The site on this heavy-metal-associated domain-containing protein from Bacteroidota posed a mixed chemical problem. Glutamates lay among arginines and lysine, beside loops of aromatic residues, proline and glycines whose backbone was open to contact. An antibody Fv had to accommodate both signs of charge while fitting those loops. Nothing was tested at the bench: all structures and effects on binding came from computation.

Target sequence: MIKVFKTNIDSPDHADLVKNSLLMKFPGFRIDFDLEDSDRILRVEGGYFRAEEISGCLKEHGFTCVDLPIDLSFDI

Starting Fv: VH: EVQLQQFGAELVKPGASVKISCKASGYTFTLYIMDWVKQSHGKSLEWIGDIGTNSGEAVYNQKFKGKATLTVDKSSSTAYMELRSLTSEDTAIYYCARGIGGIGQHWGQGTSVTVSS VL: DIVMTQSPSSLSVSAGEKVTMSCKSSQSLLDIDTGYNYLAWYQQKPGQPPKLLISGASRRASGVPDRFTGSGSGTDFTLTISSVQAEDLAVYYCQNYLDFPATFGAGTKLELK

Backbone model:
């Protein structure tokens, strides 16, 4: 399963903090950032998860996280 | 301390509906998913579905679509499951669990639903 | 749905003995890219809810004693209790969480002689 998020993460140090927090909850996941993108992209790939689990984790660290619309044929 | 409070027993008649509750405390309710699990007499565990406690959006195991309805009340930090058109096959213990990625880390004590003949 | 098969259905052992129980999935739970297995073990004592013991096939949950060891990969998984204690009387369930819905085995009942 792959989901992509718009965030307000603005630095590599904050990205590393969030990645480590996500991997504590989801040890088998792949977590990637594109901070050069104007949306400060977070990409999450792994087994079953809800987008709300990712945004909840970012909110605990004071960051915004909005599920970006992806082509459903691409996700399914 | 994370706690999920469920009440112990419901005795109901066939064809009726029941709504069981799960009150959360010790954490920020809207930051975590709530899962619901059925345990039939003596053995089986079945995942019913999960609900986003902030969004109110539920995802159901196909087996329980039309049987179970999941809801939340954010203001009271309470999750609910309604079971409709009850039959003897619905007699079971029903657990709420705070889940991460489909595993339950914290569980309620369960509500025993008995459907009388 | 992924079918989870546990064996044996029950075990009867004396305190201090080593026990091993099996869980098999109808399809691989291994993510080849990360090496992560989407397999959990739960303990359920009489009259209590399930308690998470192990996730990721081998990762003990907080507060779980070292005598509990999860192993295996892909489709074949094992829970081992190195020295069974009286408080280990329970049913043990394995669970897939790779895909929705999460599915459970029928359980292995551990009884003490």
């Amino acid at each position: 399963m792959i989901k992509v998020f718009k965030t307000n993460i603005d630095s590599p140090d904050h990205a590393d903090l969030v990645k480590n927090s996500l991997l504590m909850k989801f040890p088998g996941f792949r977590i990637d950032f594109d901070l050069e993108d104007s949306d400060r992209i977070l990409r999450v790939e792994g087994g079953y998860f809800r987008a709300e689990e990712i945004s909840g984790c970012l909110k605990e660290h004071g960051f915004t996280c909005v599920d970006l619309p992806i082509d459903l044929s691409f996700d399914i | 301390e994370v706690q999920l409070q469920q009440f112990g027993a419901e005795l109901v008649k066939p064809g009726a509906s029941v709504k069981i509750s799960c009150k959360a405390s010790g954490y920020t309710f809207t930051l975590y998913i709530m899962d619901w699990v059925k345990q039939s007499h003596g053995k089986s565990l079945e995942w019913i579905g999960d609900i986003g406690t902030n969004s109110g959006e539920a995802v159901y195991n196909q087996k329980f679509k039309g049987k179970a309805t999941l809801t939340v009340d954010k203001s009271s930090s309470t999750a609910y499951m309604e079971l409709r058109s009850l039959t003897s096959e619905d007699t079971a213990i029903y657990y709420c669990a705070r889940g991460i990625g489909g595993i339950g880390q914290h569980w309620g004590q369960g509500t025993s639903v008995t459907v009388s003949s | 749905d992924i079918v989870m098969t546990q064996s044996p259905s029950s075990l009867s052992v004396s305190a201090g003995e080593k026990v091993t129980m099996s869980c098999k999935s109808s399809q691989s739970l291994l993510d080849i890219d990360t090496g992560y297995n989407y397999l959990a073990w739960y303990q359920q004592k009489p009259g209590q809810p399930p308690k998470l013991l192990i996730s990721g096939a081998s990762r003990r949950a907080s507060g779980v004693p070292d005598r509990f060891t999860g192993s295996g990969s892909g489709t074949d998984f094992t829970l081992t209790i190195s020295s069974v204690q009286a408080e280990d009387l329970a049913v043990y369930y394995c669970q897939n969480y790779l895909d929705f819905p999460a599915t459970f085995g029928a359980g292995t009942k551990l009884e003490l002689k």

Numbering is sequential along each chain. Antibody residues carry the prefix VH or VL, and unprefixed residues belong to the target. Initially, VH faced Arg50 and the helical Glu52, Glu53 and Glu60, while VL covered Pro27 to Arg30, Gly47 and Tyr48. Each mutant was made from, and compared with, the best design so far, called the template.

## Mutant 1: VH 54

VH Asn54Glu, in CDR-H2, was predicted to bind more tightly and became the template. Asparagine and glutamate made the same backbone hydrogen bond to Glu52, so the contacts did not explain the gain.

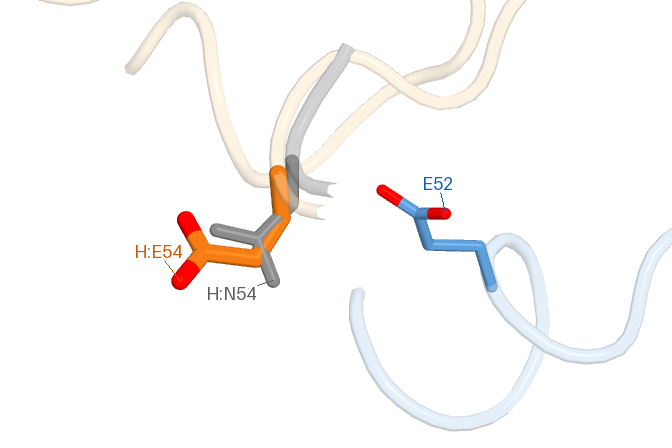
VH Asn54Glu beside Glu52, with the old side chain gray, the new one orange and the target's residues blue. Here and below, any dashes link polar atoms that lie close in one sampled model; a bond that most other predictions lack is treated as absent in the text.

## Mutant 2: VH 31, 52, 54 and VL 36

Combining VH Leu31Thr, Gly52His and Glu54Arg with VL Tyr36Phe gave much weaker predicted binding. VH Thr31 only grazed Glu60, where leucine had rested against Lys59 and Glu60. VH His52 pressed on Glu52, and VH Arg54 gave up its backbone bond while bringing positive charge near Lys59. Hydrogen bonds from VH Ser55 to Glu52 and VH Tyr32 to Glu60 also disappeared. VL Phe36 still covered Pro27 and Gly28, suggesting that the trouble lay in VH.

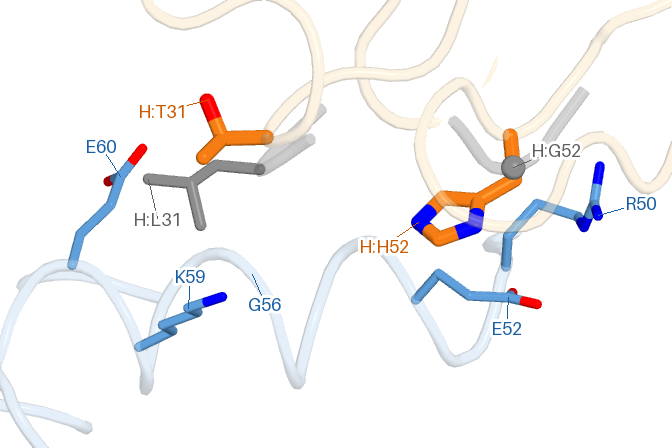
VH Leu31Thr and Gly52His with Arg50, Glu52, Lys59 and Glu60.

## Mutant 3: VH 33

With VH Ile33Phe alone, the Fv was predicted to bind far more weakly. The CDR-H1 isoleucine had sat against Arg50 and Glu53, and the ring also reached Glu52. However, VH Asp50 no longer packed against Arg50, and VH Glu54 lost its backbone bond to Glu52. The extra bulk probably displaced neighboring CDR-H2.

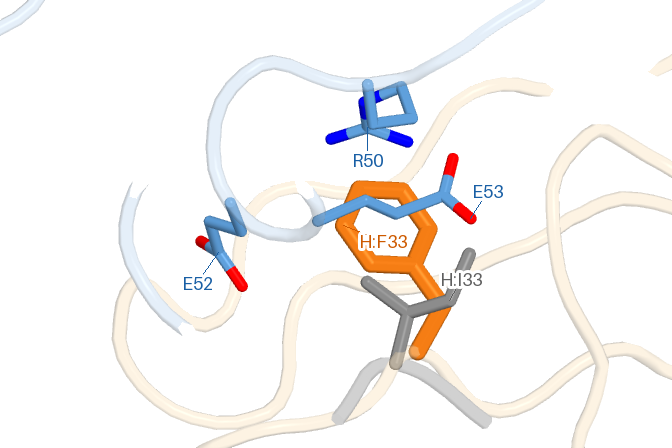
VH Ile33Phe with Arg50, Glu52 and Glu53.

## Mutant 4: VH 31, 99 and VL 31, 98

The mutant carrying VH Leu31Lys and Gly99Ser with VL Asp31Lys and Leu98Tyr was predicted to bind more tightly, and all four changes were carried forward. VH Lys31 added a salt bridge to Glu60, which leucine could only pack against. In CDR-L1, VL Asp31 had merely brushed Gly28 in the template, whereas lysine lay along Glu45 and Gly46 and paired with the Glu45 carboxylate.

VH Ser99 remained marginal to Glu53, and VL Tyr98 kept the main-chain bond to Tyr48. VL Thr34 shifted from Arg30 to hydrogen-bond with the Gly28 backbone, while VH Tyr32 lost its bond to Glu60. Charge pairing was a plausible source of the gain, though no change was isolated.

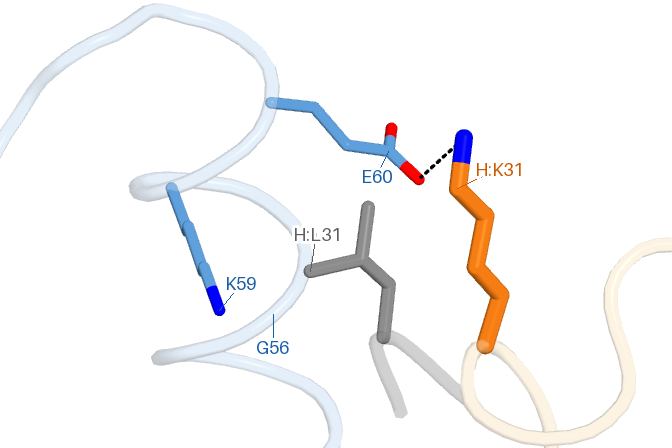
VH Leu31Lys with Gly56, Lys59 and Glu60.

## Mutant 5: VH 33

On the new template, VH Ile33Phe was predicted to bind more weakly. Isoleucine already touched Arg50, Glu52 and Glu53, so the ring found no new partner, and VH Thr53 lost its backbone bond to Glu52. In both backgrounds, phenylalanine appeared to unsettle CDR-H2.

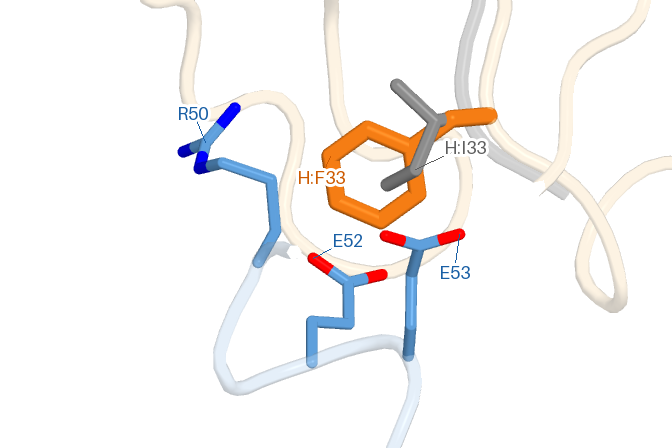
VH Ile33Phe in the updated template, with Arg50, Glu52 and Glu53.

## Mutant 6: VH 52, 101, 102 and VL 34

Predicted binding fell sharply for VH Gly52Ala, Gly101Leu and Gly102Asn with VL Thr34Tyr. The complex could not be modelled reliably, so the new contacts were unknown. In the template, VH Gly101 in CDR-H3 had made a backbone bond to Glu53, the other glycines had lain at the edge of contact, and VL Thr34 had bonded to Gly28. Replacing three glycines may have crowded the interface or restricted loop shapes.

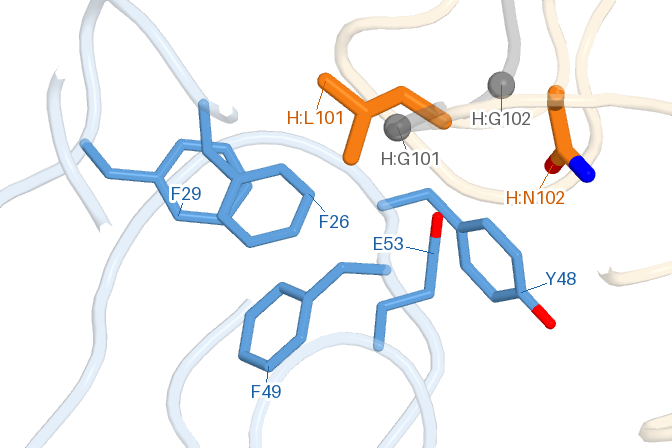
VH Gly101Leu and Gly102Asn with Phe26, Phe29, Tyr48 and Glu53.

## Mutant 7: VH 52, 55, 102 and VL 34

VH Gly52His, Ser55Glu and Gly102Ala, together with VL Thr34Val, were predicted to bind much more weakly. VH Glu55 replaced a hydrogen bond to Glu52 with a like charge beside it. VL Val34 still touched Gly28 but lacked threonine's hydroxyl and lost the hydrogen bond. VH His52 and VH Ala102 gained packing on Glu52 and Tyr48, respectively, but the VH Thr53 backbone bond was lost, as was packing by VH Lys31 and VH Asp50.

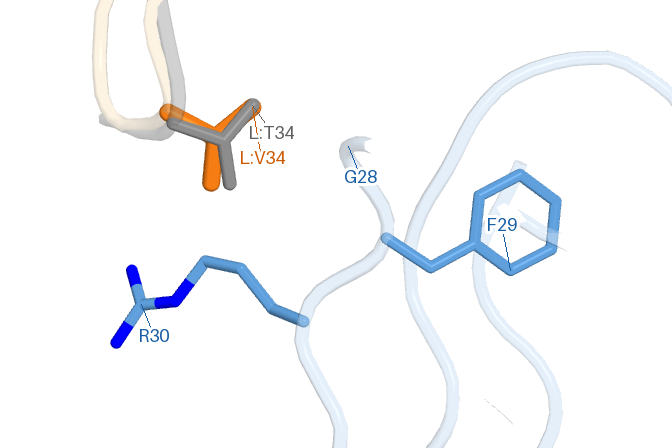
VL Thr34Val with Gly28, Phe29 and Arg30.

## Mutant 8: VH 100

VH Ile100Gln left predicted binding essentially unchanged and was not retained. Glutamine preserved the CDR-H3 packing against Lys25 and Phe26 and added a hydrogen bond to the Lys25 backbone, while VH Lys31 lost packing on Glu60. The cost of removing water from the amide may have offset its new bond.

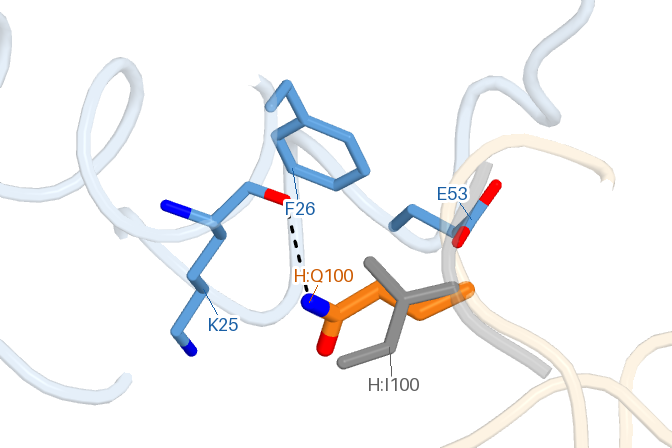
VH Ile100Gln with Lys25, Phe26 and Glu53.

## Mutant 9: VH 31, 51, 55 and VL 97

Far weaker binding was predicted for VH Lys31Val, Ile51Arg and Ser55Glu with VL Tyr97Ile. VH Val31 touched Glu60 but could not form a salt bridge, and VH Glu55 gave up serine's bond to Glu52 without finding a stable partner. VH Arg51 stayed peripheral, and VL Ile97 kept the main-chain bond to Tyr48. VH Thr53 and VH Glu54 lost their backbone bonds to Glu52, and VL Asp33 its salt bridge to Arg30. New links from VH Glu54 to Lys59 and VH Asp50 to Arg50 apparently did not compensate.

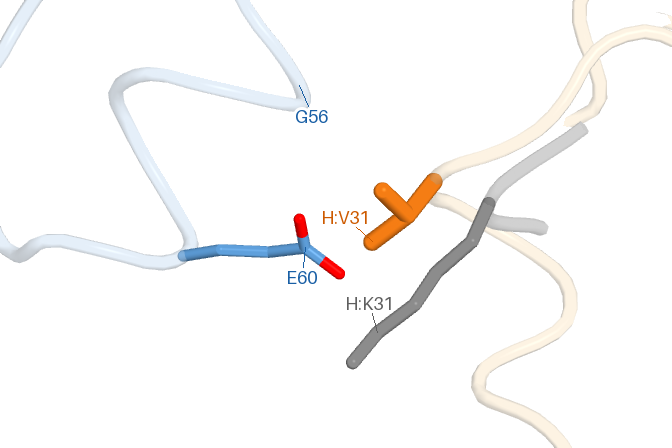
VH Lys31Val with Gly56 and Glu60.

## Mutant 10: VH 52 and VL 36, 59

VH Gly52Arg with VL Tyr36Leu and Arg59Phe was predicted to bind far more weakly. No dependable binding geometry emerged, leaving the cause uncertain. The changes removed the VL Tyr36 ring from Pro27 and Gly28, replaced an arginine that had skimmed Pro27, and put a long cation where glycine had approached Arg50 and Glu52.

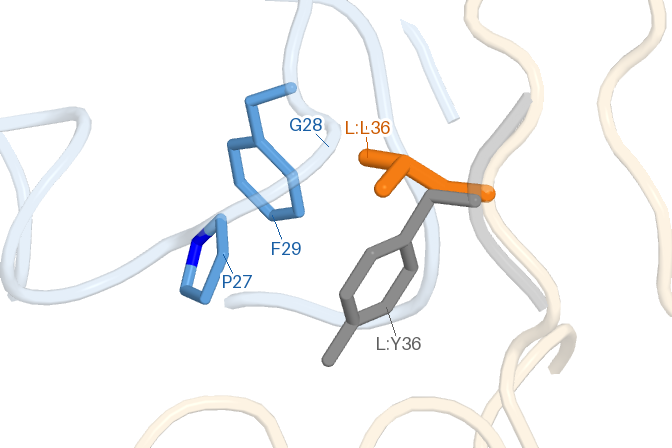
VL Tyr36Leu laid onto the template's pose, with Pro27, Gly28 and Phe29.

## Mutant 11: VL 38

The single change VL Tyr38Gln greatly weakened predicted binding. This CDR-L1 tyrosine had covered Phe29, Gly46 and Gly47 and hydrogen-bonded to the backbones of Gly28 and Gly47. Glutamine retained only packing on Gly47. Although neighboring VL residues gained some packing, VL Lys31 lost its salt bridge to Glu45, and VH Asp50 its packing on Arg50. Either the ring or its hydroxyl could have been the missing support.

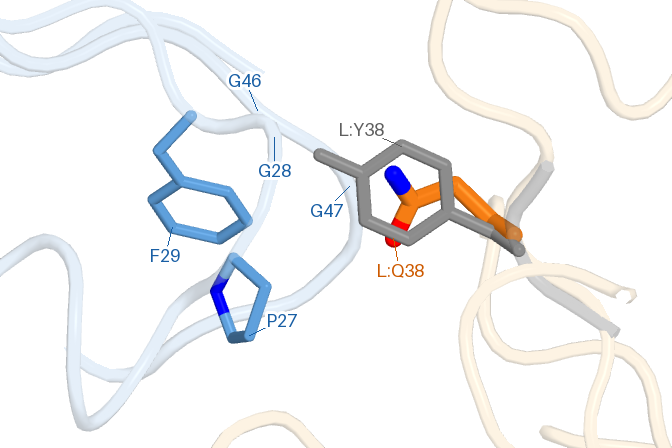
VL Tyr38Gln with Gly28, Phe29, Gly46 and Gly47.

## Mutant 12: VL 38, 100, 102

With VL Tyr38Phe, Phe100Ala and Ala102Leu, the Fv was predicted to bind more tightly, and this mutant became the template. VL Phe38 gave up the hydrogen bonds but still covered Phe29, Gly46 and Gly47, suggesting that the ring mattered more than the hydroxyl. In CDR-L3, VL Ala100 still touched Tyr48, and VL Leu102 newly packed against it. Redistributing bulk may have seated Tyr48 better, but the changes were not separated.

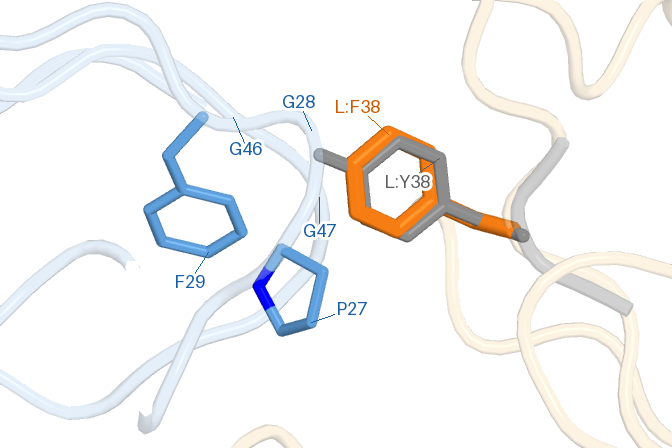
VL Tyr38Phe with Gly28, Phe29, Gly46 and Gly47.

## Mutant 13: VH 52, 57, 59

A large loss in predicted binding followed VH Gly52Arg, Glu57Ala and Val59Gly. VH Arg52 packed on Glu52 but placed positive charge near Arg50. The backbone bond from VH 57 to Arg50 vanished, and VH Gly59 scarcely reached the arginine that valine had supported. VH Thr53 and VH Ser55 also lost their hydrogen bonds to Glu52, consistent with a displaced CDR-H2.

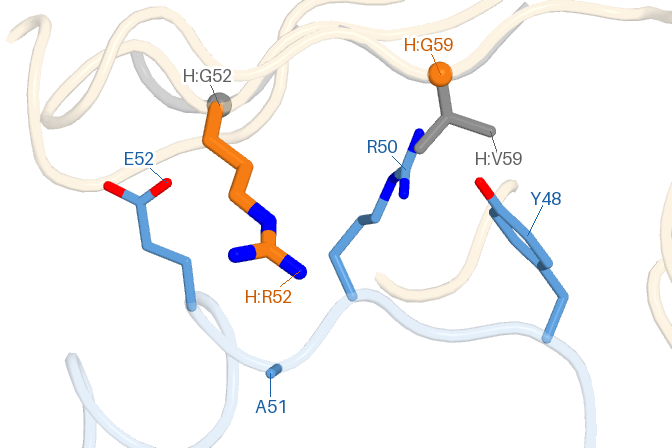
VH Gly52Arg and Val59Gly with Tyr48, Arg50 and Glu52.

## Mutant 14: VL 98

VL Tyr98Phe was predicted to bind about as tightly as the template and was not kept. Both residues bonded to Tyr48 main chain to main chain, which probably made the hydroxyl dispensable.

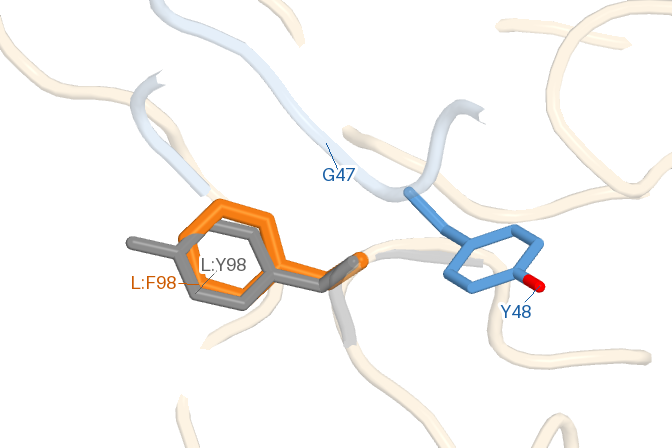
VL Tyr98Phe with Gly47 and Tyr48.

## Mutant 15: VL 31, 59, 98, 99

Little difference in binding was predicted for VL Lys31Arg, Arg59Tyr, Tyr98His and Asp99Lys, so the template stood. VL Arg31 preserved the Glu45 salt bridge, though not the Gly46 packing, and VL His98 kept the main-chain bond to Tyr48. VL Tyr59 lost contact with Pro27, and VL Lys99 lost a glancing contact with Tyr48. VL Asp33 no longer sat close to the like-charged Glu45, which may have offset these losses.

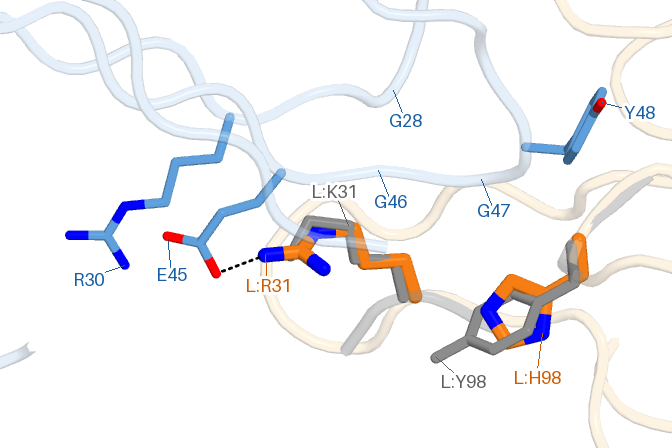
VL Lys31Arg and Tyr98His with Glu45, Gly46, Gly47 and Tyr48.

## Design and site preferences

Mutant 12 was the best design, predicted to bind far more tightly than the starting Fv through a confidently modelled interface. It carried VH Leu31Lys, Asn54Glu and Gly99Ser, with VL Asp31Lys, Tyr38Phe, Leu98Tyr, Phe100Ala and Ala102Leu.

Final Fv: VH: EVQLQQFGAELVKPGASVKISCKASGYTFTKYIMDWVKQSHGKSLEWIGDIGTESGEAVYNQKFKGKATLTVDKSSSTAYMELRSLTSEDTAIYYCARSIGGIGQHWGQGTSVTVSS VL: DIVMTQSPSSLSVSAGEKVTMSCKSSQSLLKIDTGYNFLAWYQQKPGQPPKLLISGASRRASGVPDRFTGSGSGTDFTLTISSVQAEDLAVYYCQNYYDAPLTFGAGTKLELK

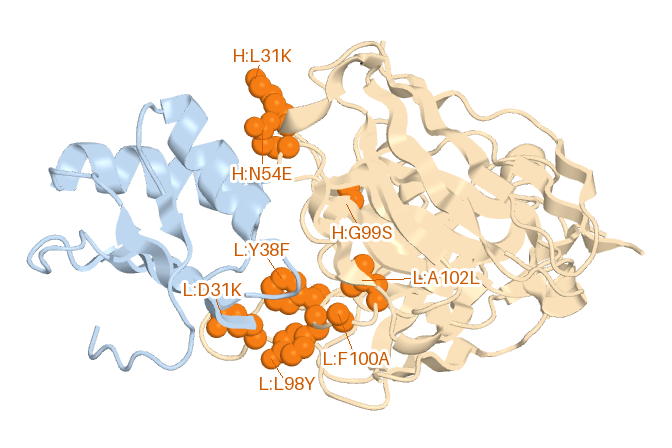
The final complex, with the target pale blue, the Fv pale orange and side chains differing from the start as orange spheres.

The predictions favored matched charges: lysine at VH 31 for Glu60, lysine or arginine at VL 31 for Glu45, and aspartates at VH 50 and VL 33 for Arg50 and Arg30. They also favored a CDR-H2 able to hydrogen-bond to Glu52 through its backbone and VH Ser55, with glutamate preferred to asparagine at VH 54. Around the target's loops, the preferred design placed an aromatic ring at VL 38, threonine at VL 34, and alanine and leucine at VL 100 and 102 against Tyr48. VL 98, which bound through its backbone, tolerated several side chains, and VH 100 accepted isoleucine or glutamine.

The clearest changes to avoid were phenylalanine at VH 33 and glutamine at VL 38. Every mutant that replaced VH Gly52 or put glutamate at VH 55 was also predicted to bind far more weakly, although always alongside other changes. Overall, the predictions favored keeping bulk and like charge from disturbing the hydrogen bonds around Arg50 and Glu52.